The target is a bacterial KTSC domain-containing protein.

Target sequence: MEMIPVNSSNLAAIGYDPDSAVLYIEFKDGSAYEYFDVPQHEYDGLMAADSHGTYAHQNIYKRYRQNKIR

Starting nanobody, numbered sequentially along the chain: EVQLVESGGGLVQPGGSLRLSCAASGFTFSRYVMSWVRQAPGKGLEWIGRIFSRGNTDYNPSLQSLVTISRDNSKNTLYLQMNSLRAEDTATYYCARNKTFRIGDFDYWGQGTTVTVSS

Every structure and outcome here comes from a computer prediction, and none has been measured in a lab.

The first step, R31K in the nanobody's CDR1 loop, is predicted to be harmful. R31 rests against the target's E2 and P5, forms a salt bridge with E2, and makes a backbone hydrogen bond with M3. Lysine keeps the charge, yet the variant cannot be placed reliably, which suggests that charge alone is not enough here.

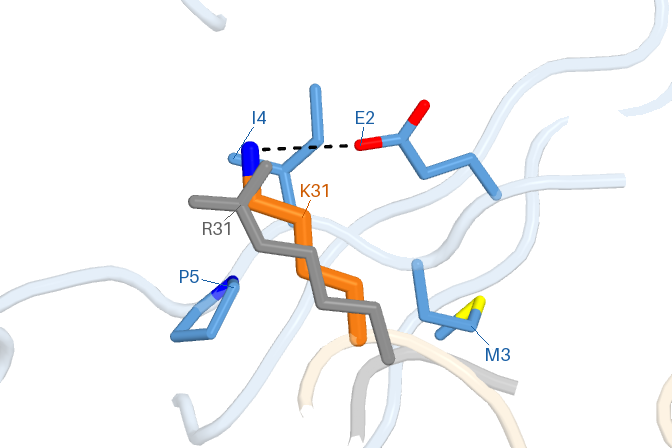
R31K beside target E2, M3, I4 and P5, with the old side chain gray, the new one orange and target residues blue. Each close-up shows one of several predicted models, with close polar atoms joined by dashes; a bond that most other predictions lack is treated as absent in the text.

Pairing F52W with S53A in CDR2 leaves computed binding about the same, so neither is kept. The larger ring stays against target R70 while trading E26 for A32 and I69, and alanine gives up serine's faint touch on E26. Gains and losses may cancel.

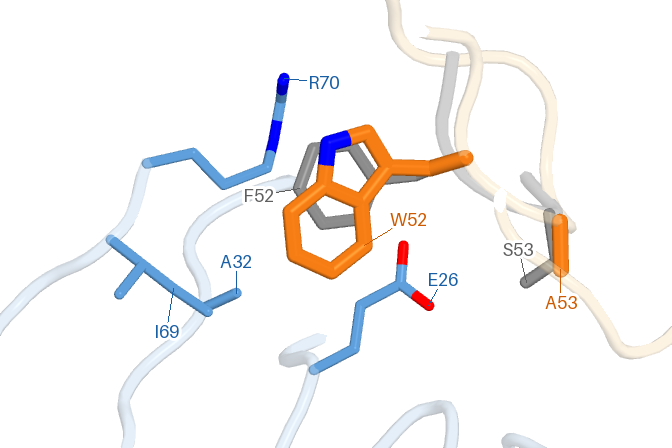
F52W and S53A with target E26, A32, I69 and R70.

With D58N in CDR2 and R102N in CDR3, computed binding goes down. D58 forms a salt bridge with target R70, and R102 forms one with target E34. Neutral asparagine can sustain neither, though the two losses cannot be weighed separately, and the variant's position is uncertain.

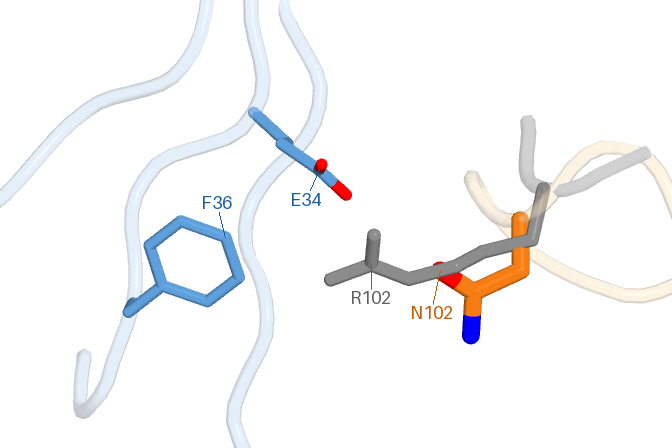
R102N overlaid on the earlier design's pose, near target E34 and F36.

R102F on its own is expected to hurt. An uncharged ring cannot pair with target E34 as arginine does. No dependable binding arrangement emerges, but the missing salt bridge is a plausible cause.

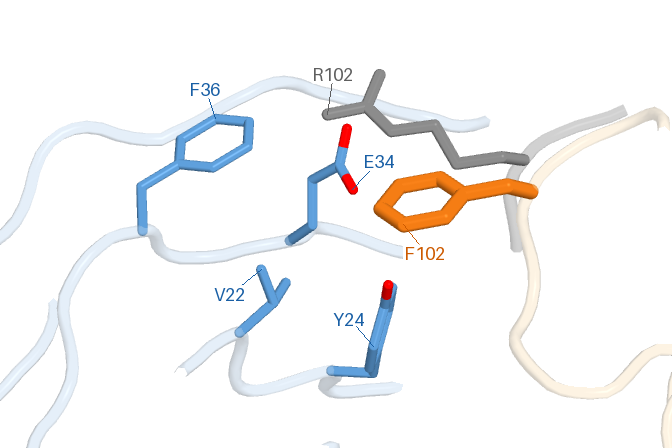
R102F overlaid on the earlier pose, near target V22, Y24, E34 and F36.

Together, R31L and F52L are predicted to destabilize the complex. The first removes the charge facing target E2, and the second removes a ring lying against target E26 and R70. Where the leucines would settle is unclear, and either could be responsible.

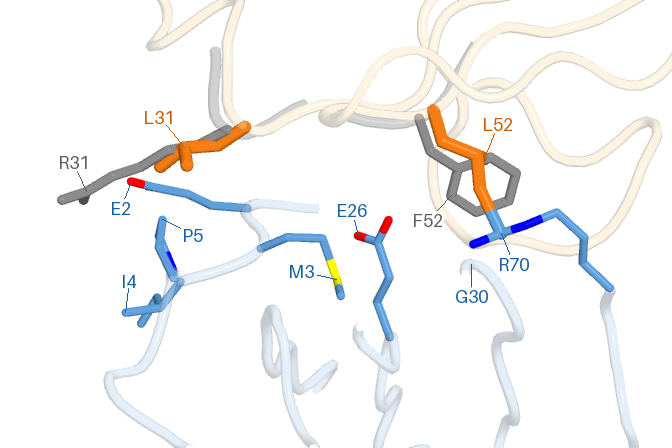
R31L and F52L with target E2, P5, E26 and R70.

N98M, in CDR3, is predicted to stabilize the complex, and this variant succeeds the starting sequence as the best design so far. Both residues make the same backbone hydrogen bond with target M1, so the contacts do not explain the gain.

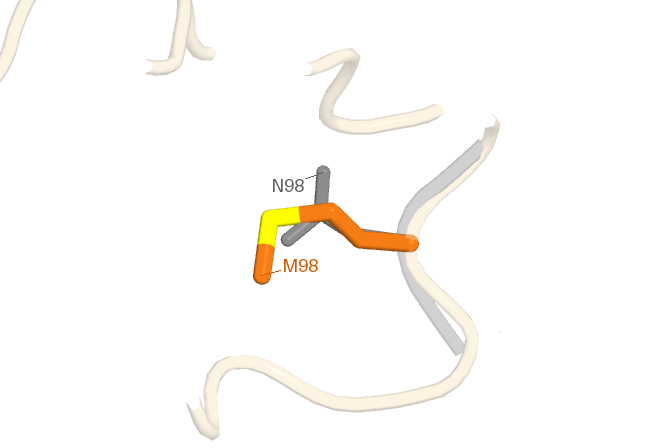
N98M, with no target residue close enough to show.

In CDR2, T57Y is predicted to be harmful. T57 hydrogen-bonds to target R70 through its backbone, which tyrosine could do in principle. The bulky ring may disturb the loop, although the modelled complex is too uncertain to tell.

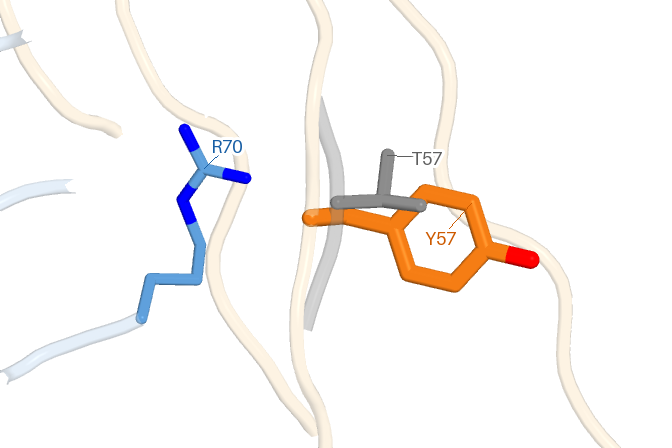
T57Y beside target R70.

Computed binding falls sharply with T100Y in CDR3. In the best design so far, T100 only grazes the target's M1, D17 and Y24. The tyrosine variant finds no convincing fit, so light contact may not mean there is room for a large ring.

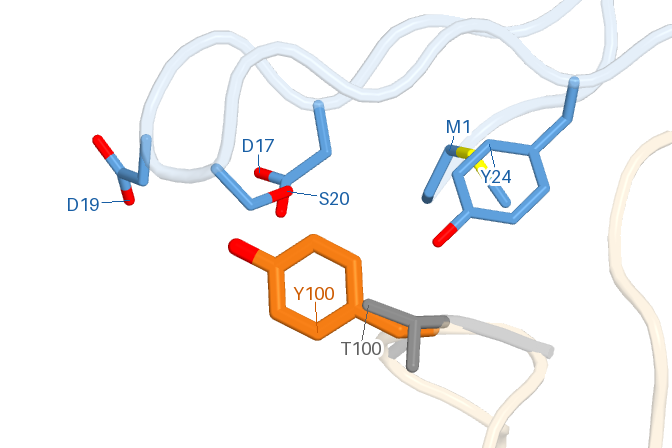
T100Y overlaid on the earlier pose, near target M1, D17 and Y24.

The next step combines R54N and T57Q in CDR2 and is expected to hurt. Arginine's packing against target A12 gives way to asparagine's glancing contacts with E26, F27 and G30, while Q57 keeps the backbone bond to target R70. Nearby, the binder's S53 gains a hydrogen bond to E26, but its D58 stops packing against R70. The lost packing may outweigh the new bond.

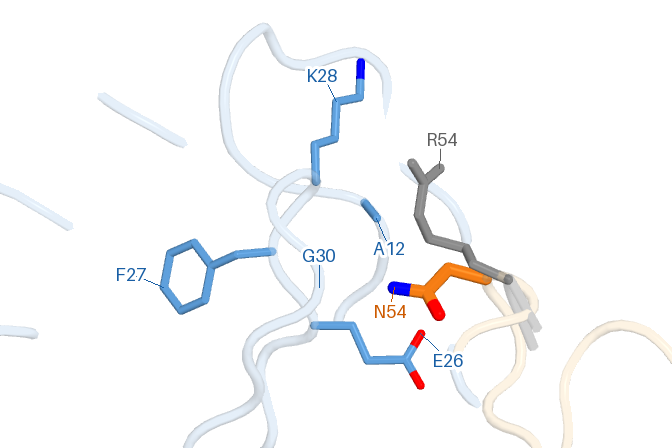
R54N with target A12, E26, F27 and G30.

F101T is predicted to destabilize the complex severely. This CDR3 phenylalanine nestles among the target's M1, M3, Y24 and I69, a largely hydrophobic patch. Small, polar threonine probably cannot cover that surface, and the variant has no well-defined placement.

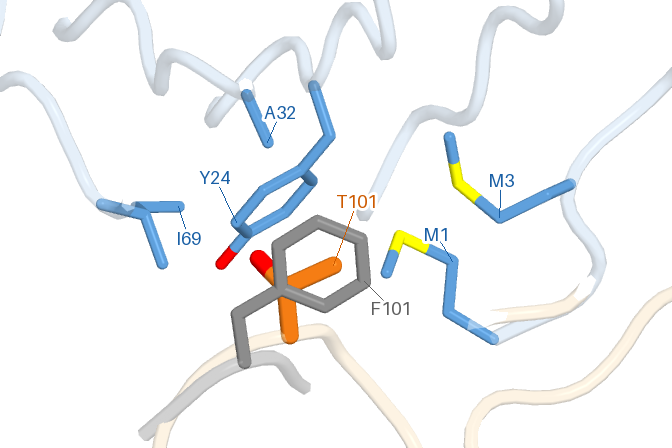
F101T overlaid on the earlier pose, among target M1, M3, Y24, A32 and I69.

Back in CDR1, R31H sends computed binding up and is carried forward with N98M. Histidine preserves the packing against target E2 and P5 and the backbone bond with M3, while a hydrogen bond to E2 replaces the salt bridge. Its compact ring may suit this target loop better than a long, flexible side chain.

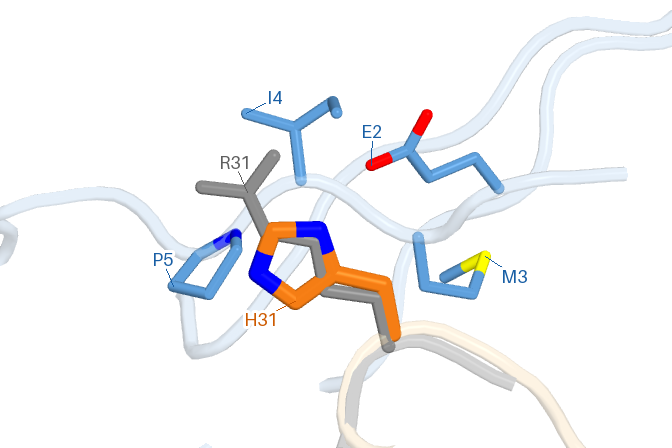
R31H beside target E2, M3, I4 and P5.

Two acidic replacements in CDR2, N56E and T57D, are predicted to be harmful together. E56 still lies against target R70 and also reaches G30, and D57 keeps the backbone bond, but the binder's D58 loses its packing against R70. Although arginine attracts acids, three in a row may repel one another and unsettle the loop.

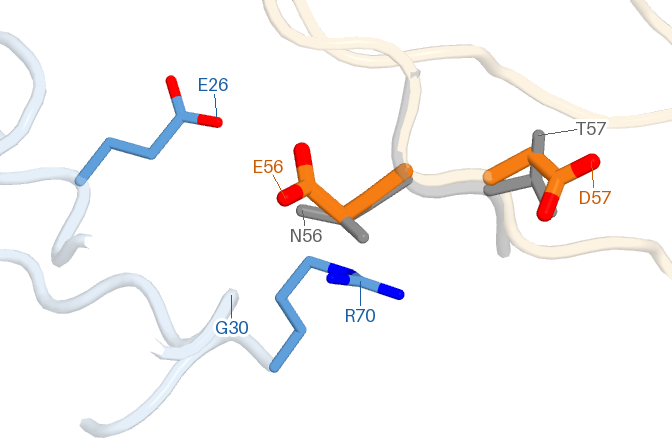
N56E and T57D with target E26, G30 and R70.

K99F, in CDR3, is expected to hurt badly. K99 bonds to target M1 backbone to backbone, which does not explain why its side chain matters, and the variant yields no trustworthy structure. Lysine's charge may complement the target's nearby D17 and D19.

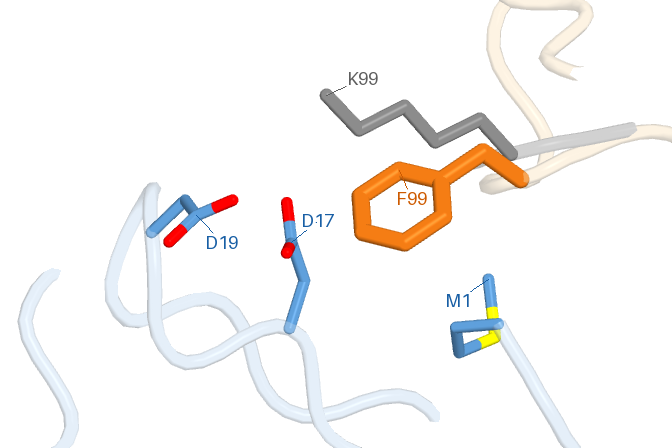
K99F overlaid on the earlier pose, near target M1, D17 and D19.

T100Y returns, now alongside H31, and computed binding again drops steeply. Here T100 sits against target Y24, while tyrosine leaves the nanobody's position unresolved. The same result in two backgrounds strengthens the inference that space is tight.

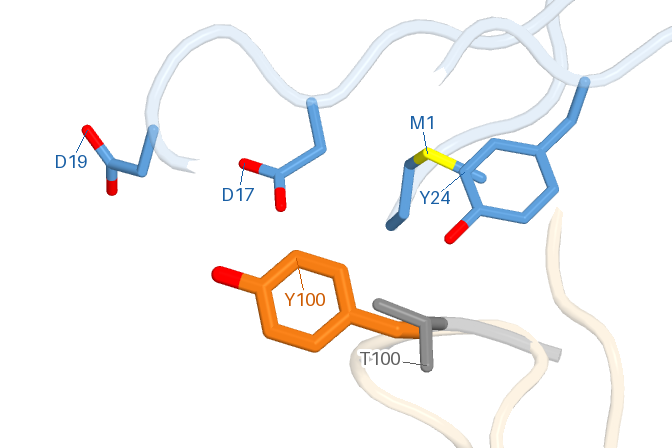
T100Y with target M1, D17, D19 and Y24.

The replacement H31Q is predicted to be very harmful. H31 hydrogen-bonds to target E2 and leans on E2 and P5. Glutamine can form hydrogen bonds too, but produces no reliable complex. Taken with the lysine and leucine variants, this suggests that position 31 depends on a particular shape as well as polarity.

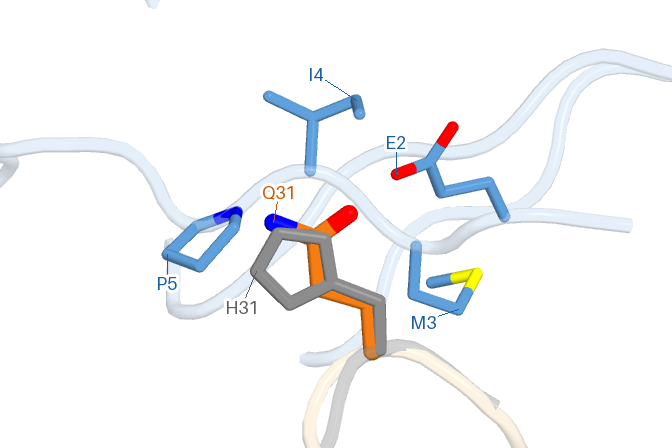
H31Q beside target E2, M3, I4 and P5.

S53V and R54A, made together in CDR2, are predicted to stabilize the complex greatly, and both join the best design so far. Where serine only brushes target E26, valine presses against M3 and A13. Alanine gives up arginine's contact with target A12, but both new residues hydrogen-bond to E26 through their backbones. Added hydrophobic packing and a better-seated loop could explain the gain, though neither replacement can be credited alone.

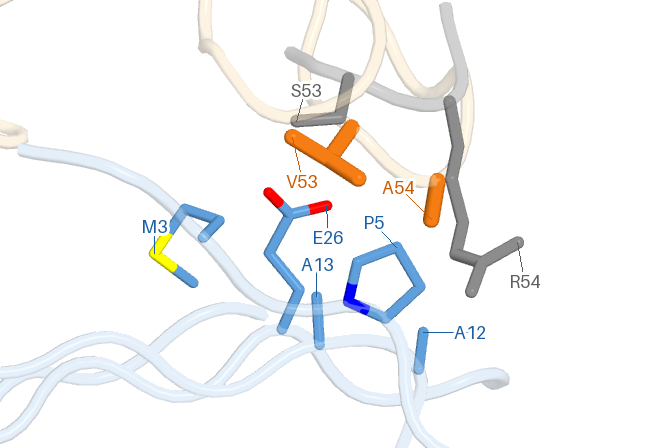
S53V and R54A with target M3, A12, A13 and E26.

With D58W, computed binding goes down sharply. Tryptophan still touches target R70 but cannot form aspartate's salt bridge, and the binder's F52 and T57 lose their contacts with R70 as well. A new hydrogen bond from binder R50 to the R70 backbone, plus packing of F52 against target A32, apparently fails to compensate.

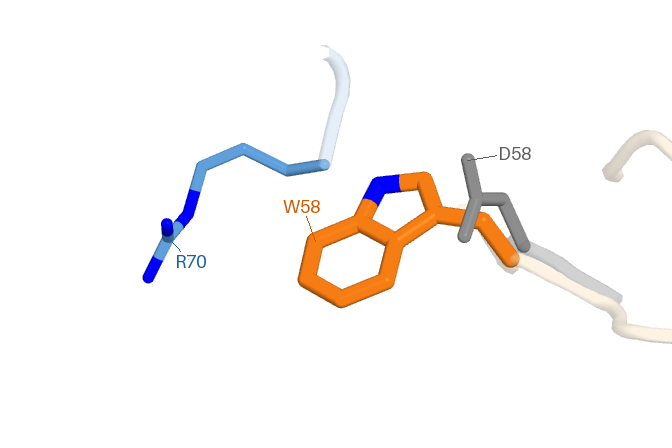
D58W beside target R70.

N56T is predicted to be harmless but offers no clear gain, so it is not kept. Threonine maintains asparagine's packing against target R70 and adds a contact with G30 that seems to matter little.

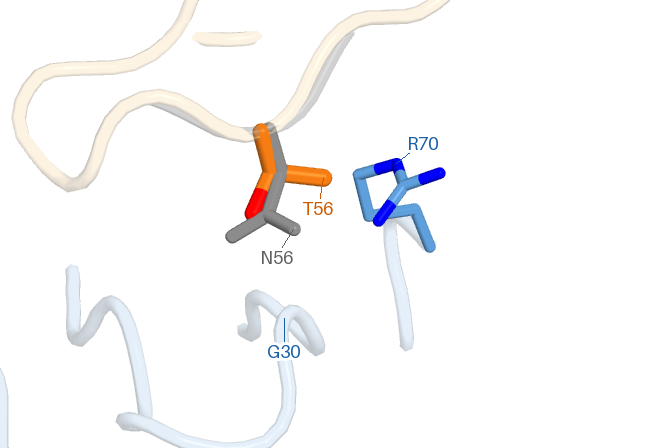
N56T with target G30 and R70.

The best design overall carries R31H, S53V, R54A and N98M. It has a confidently modelled interface and is predicted to bind far better than the starting nanobody.

Its sequence: EVQLVESGGGLVQPGGSLRLSCAASGFTFSHYVMSWVRQAPGKGLEWIGRIFVAGNTDYNPSLQSLVTISRDNSKNTLYLQMNSLRAEDTATYYCARMKTFRIGDFDYWGQGTTVTVSS

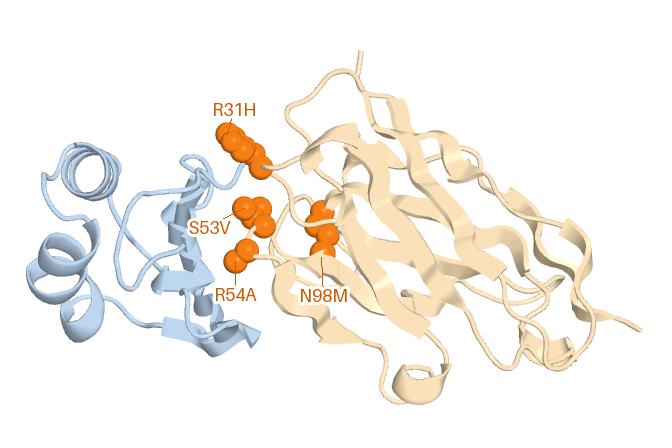
The whole final complex, with the target pale blue, the binder pale orange and side chains that differ from the start as orange spheres.

Against this target, the predictions favor hydrophobic packing supported by well-placed polar contacts. In CDR3, that means a large nonpolar ring at F101 for the patch around target M1, M3, Y24 and I69, a small residue such as threonine at 100, and a positive R102 facing target E34. Methionine at 98 and lysine at 99 are also preferred, for reasons the contacts leave open. In CDR1, histidine is the best of the residues tried at 31, opposite target E2 and P5.

In CDR2, the predictions favor the compact, nonpolar pair V53 and A54, with their backbones bonded to target E26. Around target R70, they favor an acidic D58 and threonine at 57, while accepting either phenylalanine or tryptophan at 52 and asparagine or threonine at 56. They argue against removing the charges at 58 and 102, shrinking F101, adding acids at 56 and 57 together, or placing bulky aromatic rings at 57, 58, 99 or 100.